Engineer: The target is a bacterial ArsR family transcriptional regulator: MINKRILDINKALSNATRINILKWLKDPEGNFPPHKDLGHFNDGVCGQNIQIKSGLSQPTISHYLSGMHRAGLLISTRHGKWTYFKRNEKVIKEYLNTLHQEL

The starting antibody Fv, numbered sequentially along each chain, is: VH: QVQLVQSGAEVKKPGASVKVSCKAFGYTSTNRTIHWVRQAPGQGLEWVGWIFPTTGETNYAQKFQGRVTMTRDTSISTAYMELSRLRSDDTAVYYCARSSGYDSRLGIWGQGTMVTVSS VL: DIQMTQSPSSVSASVGDRVTIACRASESIDKYLNWYQQRPGKAPQLLIYAASKLHSGVPSRFSGSGSGTDFTLTINSLQPEDFATYYCQQSSRGHFTFGGGTKLEIK

Analyst: All structures and outcomes here are a model's predictions, untested by experiment.

Engineer: Heavy Phe52 in CDR-H2 rests against target Gly30, Asn31, Phe32 and Pro33. What does p.Phe52Trp do?

Analyst: Predicted affinity increases, and this variant becomes the template. The tryptophan covers target Asn31 through Pro34, and its broader ring probably suits the two prolines. Heavy Glu57 now meets target Lys36, and light Gly94 forms a backbone hydrogen bond with target Asp37. In exchange, heavy Trp50 leaves target Pro33, and light Arg93 loses its backbone bond with target Gly39.

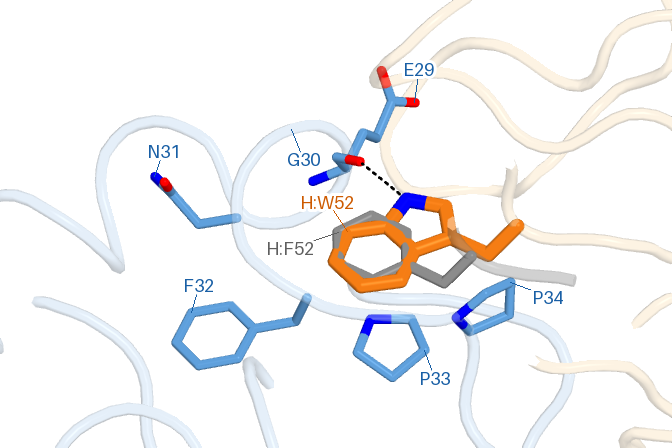
Heavy p.Phe52Trp, with the old side chain gray, the new one orange and target Glu29 through Pro34 blue. Here and below, any dashes link polar atoms that lie close in one sampled model; the description keeps to bonds found in a majority of the models.

Engineer: Light Arg93 in CDR-L3 now only grazes target Asp37, Leu38 and Gly39. What about p.Arg93Tyr?

Analyst: That variant is a much poorer predicted binder. Tyrosine brushes target Asp37 and Gly39, but neighboring light Gly94 loses its bond to target Asp37. The ring may disturb the loop's backbone alignment.

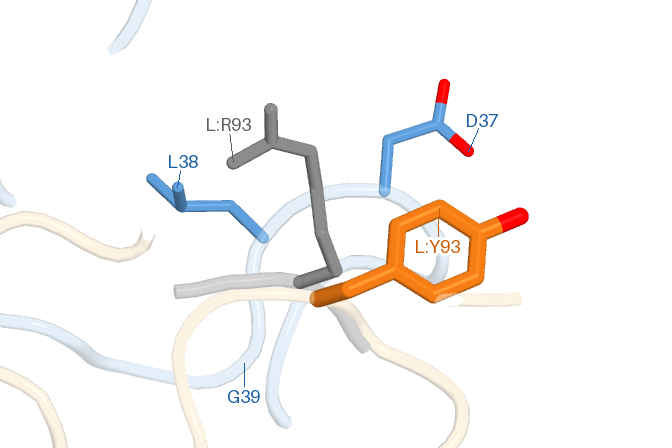
Light p.Arg93Tyr beside target Asp37, Leu38 and Gly39.

Engineer: Heavy Asn31 in CDR-H1 lies against target Gly30. How does p.Asn31Ser fare?

Analyst: Predicted affinity is about the same, so the template stays. Serine only skims target Glu29 and Gly30, suggesting that the closer contact contributes little.

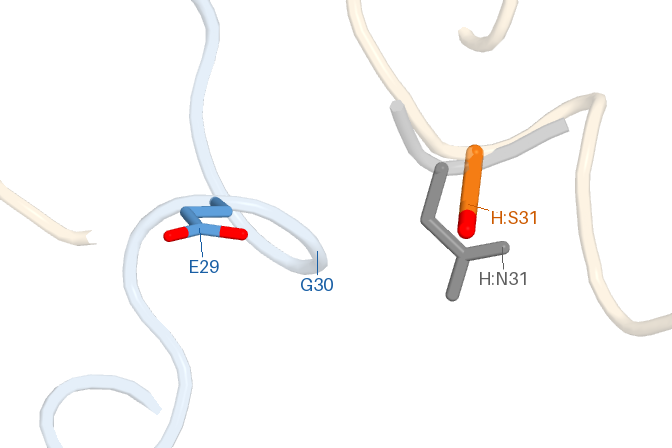
Heavy p.Asn31Ser near target Glu29 and Gly30.

Engineer: In the same loop, heavy Thr33 contacts target Pro34. What happens with p.Thr33Val?

Analyst: It is expected to reduce affinity sharply. Valine still meets the proline, but heavy Trp52 no longer does, and heavy Glu57 loses target Lys36. Since the two side chains are similar in size, threonine's hydroxyl may help position CDR-H2.

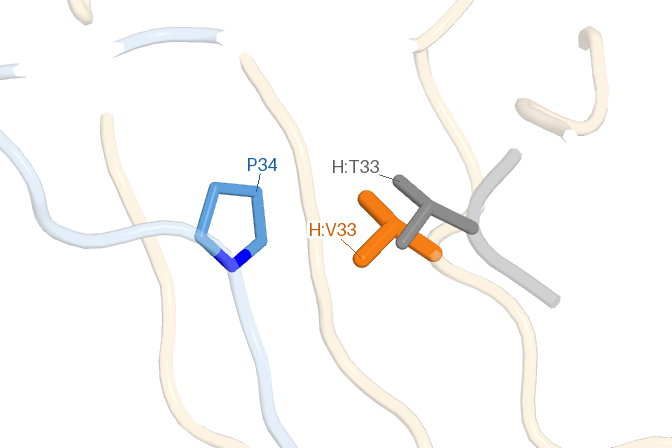
Heavy p.Thr33Val with target Pro34.

Engineer: Heavy Trp50 in CDR-H2 also touches target Pro34. And p.Trp50Leu?

Analyst: By the model, the variant is far less likely to bind. It has no reliable placement on the target, so its contacts are unknown. Leucine may be too small to support the proline and nearby binder residues.

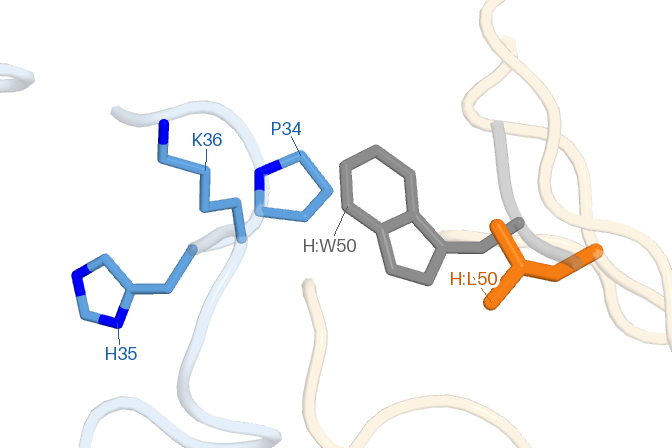
Heavy p.Trp50Leu with target Pro34, His35 and Lys36.

Engineer: Light Lys31 in CDR-L1 just reaches target Asn42. What does p.Lys31Thr change?

Analyst: The predicted effect is neutral, and the template keeps lysine. Threonine makes no consistent contact with the target, so this position looks peripheral.

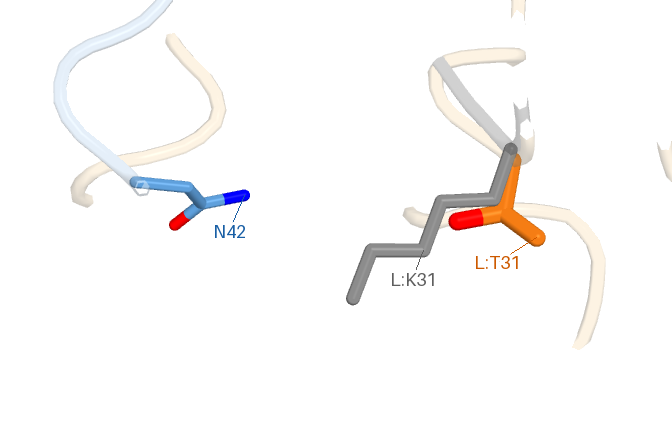
Light p.Lys31Thr with target Asn42.

Engineer: Heavy Asp103 in CDR-H3 lightly touches target Gly39, His40 and Asn42. How about p.Asp103Gln?

Analyst: The variant is about as likely to bind, by the model, and is not carried forward. Glutamine forms a hydrogen bond with target Asn42, which may merely replace bonds to water.

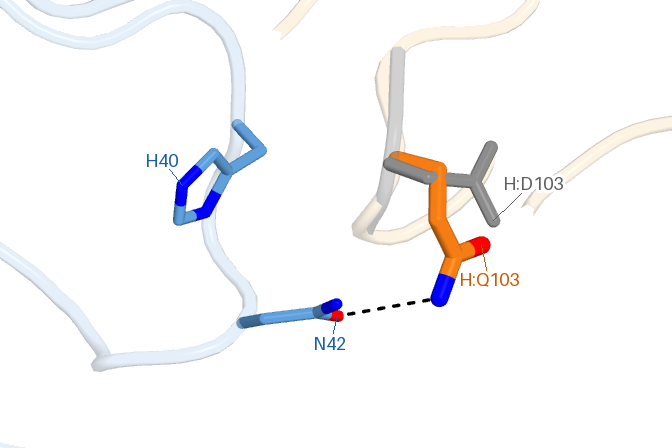
Heavy p.Asp103Gln near target His40 and Asn42.

Engineer: And if that loosely engaged aspartate becomes hydrophobic, with heavy p.Asp103Leu?

Analyst: Again predicted affinity hardly moves, and aspartate stays. Leucine settles against target Asn42 while heavy Tyr102 loses that contact, and light Ser91 gains a backbone bond with target Gly39. The position seems tolerant of quite different chemistry.

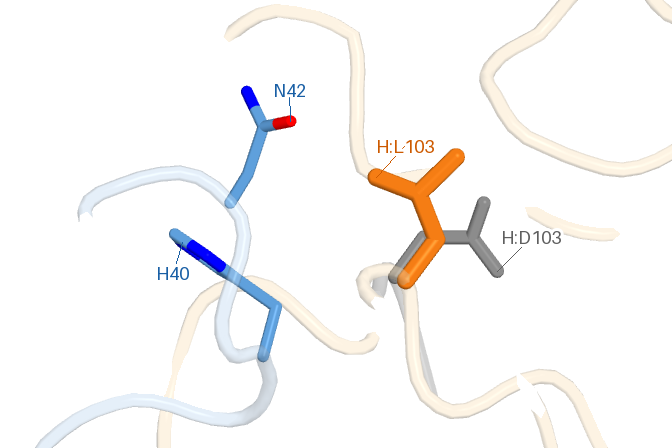
Heavy p.Asp103Leu near target His40 and Asn42.

Engineer: Heavy Ser100, also in CDR-H3, has a marginal contact with target Glu29. What comes of p.Ser100Lys?

Analyst: It is expected to leave affinity essentially unchanged, so the template stands. Lysine's contact with the glutamate is marginal too, with no salt bridge. A nearby opposite charge apparently needs suitable geometry to help.

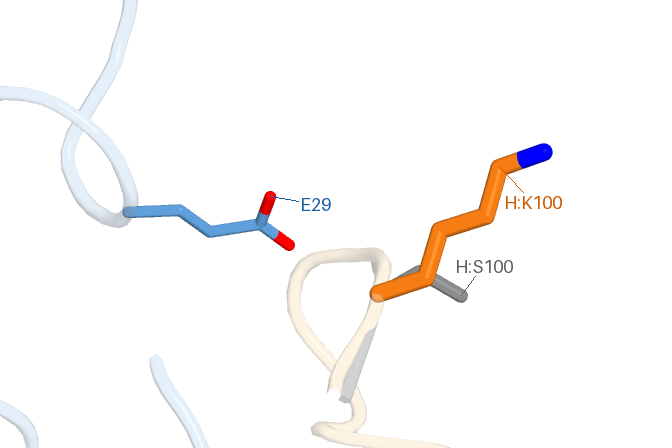
Heavy p.Ser100Lys beside target Glu29.

Engineer: Next door, heavy Gly101 hydrogen-bonds to target Glu29 through its backbone. What about p.Gly101Tyr?

Analyst: The predicted effect is strongly negative. That bond survives, and heavy Glu57 even gains a salt bridge with target Lys36, so the contacts do not explain the drop. The loop may need glycine's small size or backbone freedom.

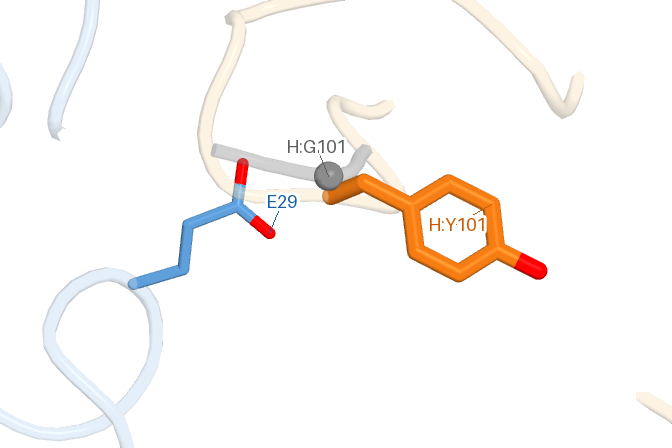
Heavy p.Gly101Tyr with target Glu29.

Engineer: Light Gly94 in CDR-L3 pairs backbone to backbone with target Asp37. How does p.Gly94Glu do?

Analyst: Predicted affinity decreases greatly. The glutamate keeps the bond and lies against target Lys36, which heavy Glu57 now loses. It may compete for that lysine, strain the loop or bring negative charge too near target Asp37.

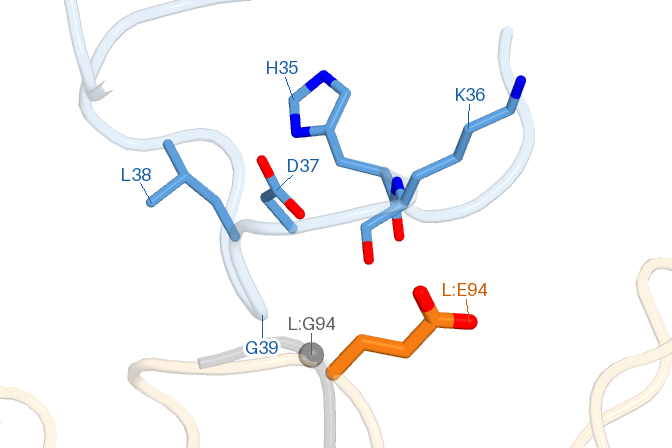
Light p.Gly94Glu along target His35 through Gly39.

Engineer: Back at heavy Gly101, with its backbone bond to target Glu29, what does p.Gly101Leu give?

Analyst: A far poorer predicted binder. The model cannot dock it with confidence. Taken with the tyrosine result, this suggests that the position cannot accommodate bulk, whether aromatic or aliphatic.

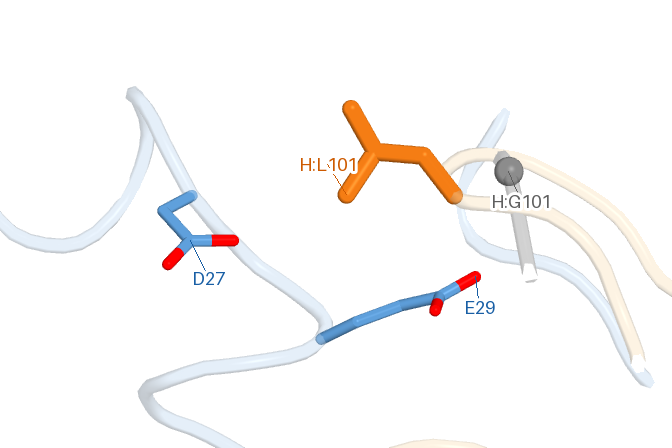
Heavy p.Gly101Leu with target Asp27 and Glu29.

Engineer: Heavy Trp52 spans target Asn31, Phe32, Pro33 and Pro34. What follows from p.Trp52Leu?

Analyst: This edit is expected to reduce affinity substantially, and no dependable bound arrangement emerges. Tryptophan outperforms both phenylalanine and leucine here, which fits a preference for a wide, flat surface.

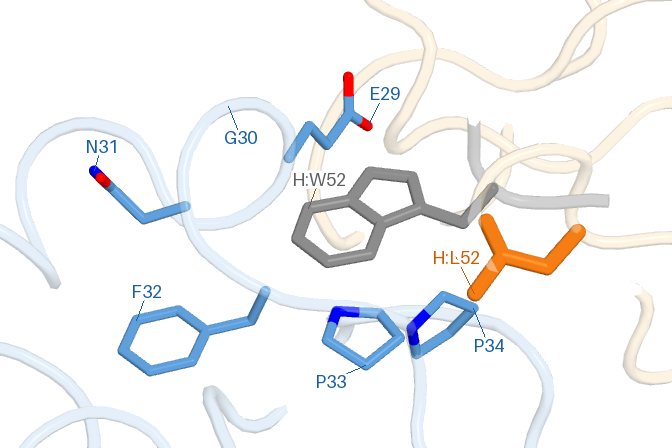
Heavy p.Trp52Leu with target Glu29 through Pro34.

Engineer: Light Ser91 in CDR-L3 makes only glancing contact with target Gly39 and His40. And p.Ser91Gly?

Analyst: Binding becomes much less likely, by the model. The antibody's position on the target is uncertain, and serine's faint contacts hardly account for that. It may instead hold the loop in a shape that glycine loosens.

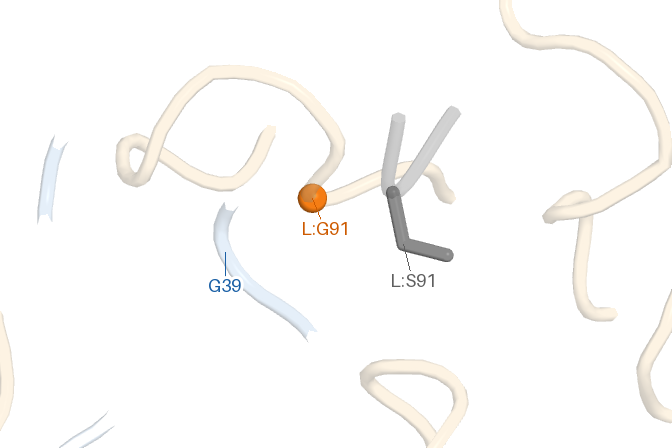
Light p.Ser91Gly with target Gly39.

Engineer: Heavy Asn59 in CDR-H2 brushes target Lys36. What is the effect of p.Asn59Lys?

Analyst: The predicted effect is negative. The new lysine rests against target Lys36 and hydrogen-bonds to its backbone, while heavy Glu57 gains a salt bridge to the same residue. However, light Gly94 loses its bond with target Asp37, which may outweigh those gains.

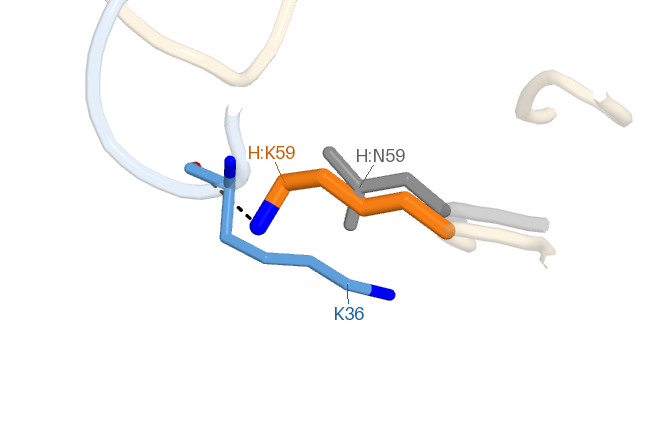
Heavy p.Asn59Lys beside target Lys36.

Engineer: Heavy Tyr102 in CDR-H3 sits against target Pro28, Phe41 and Asn42. It hydrogen-bonds to the backbone of target Lys26 and pairs its own backbone with that of target Phe41. What does p.Tyr102Arg do?

Analyst: It is expected to enhance affinity, and the variant becomes the template. Arginine retains all those contacts and adds a salt bridge with target Glu29, while heavy Arg32 loses its own bridge to that residue. The long side chain probably stands in for the ring while placing its charge favorably.

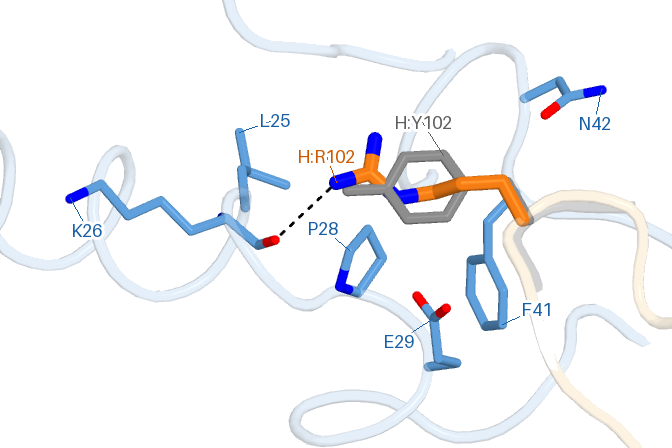
Heavy p.Tyr102Arg among target Lys26, Pro28, Glu29, Phe41 and Asn42.

Engineer: Which design is best overall?

Analyst: The one carrying heavy p.Phe52Trp and heavy p.Tyr102Arg. It is a better predicted binder than the start, with a confidently modelled interface: VH: QVQLVQSGAEVKKPGASVKVSCKAFGYTSTNRTIHWVRQAPGQGLEWVGWIWPTTGETNYAQKFQGRVTMTRDTSISTAYMELSRLRSDDTAVYYCARSSGRDSRLGIWGQGTMVTVSS VL: DIQMTQSPSSVSASVGDRVTIACRASESIDKYLNWYQQRPGKAPQLLIYAASKLHSGVPSRFSGSGSGTDFTLTINSLQPEDFATYYCQQSSRGHFTFGGGTKLEIK

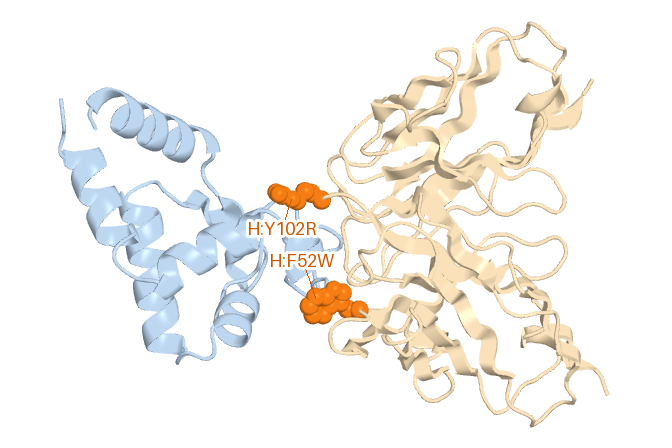
The whole final complex, with the target pale blue, the binder pale orange and the side chains from heavy p.Phe52Trp and p.Tyr102Arg as orange spheres.

Engineer: What does this target want from a binder?

Analyst: The predictions favor large aromatic rings around target Pro33 and Pro34, supplied by heavy Trp50 and Trp52, with heavy Thr33 alongside. They also favor well-placed positive charges: heavy Arg32 pairs with target Asp27, and heavy Arg102 with target Glu29 while lying against target Pro28, Phe41 and Asn42.

The target's loop is also held by its backbone, with light Gly94 bonding to target Asp37, and light Ser92 and heavy Ser104 to target Gly39. Light Tyr32 adds an aromatic surface for target His40 and Asn42, as light Phe96 does for target Gly39, though no variant tests these two rings.

The edits tried at heavy Asn31, Ser100 and Asp103 and at light Lys31 make little predicted difference. The predictions argue against leucine in place of either tryptophan, valine at heavy 33, bulk at heavy Gly101, glutamate at light 94 and glycine at light 91. They also disfavor tyrosine at light 93 and lysine at heavy 59, both of which cost the backbone bond to target Asp37. Added contacts alone are not enough, and preserving the shape of the binder's loops appears to matter more.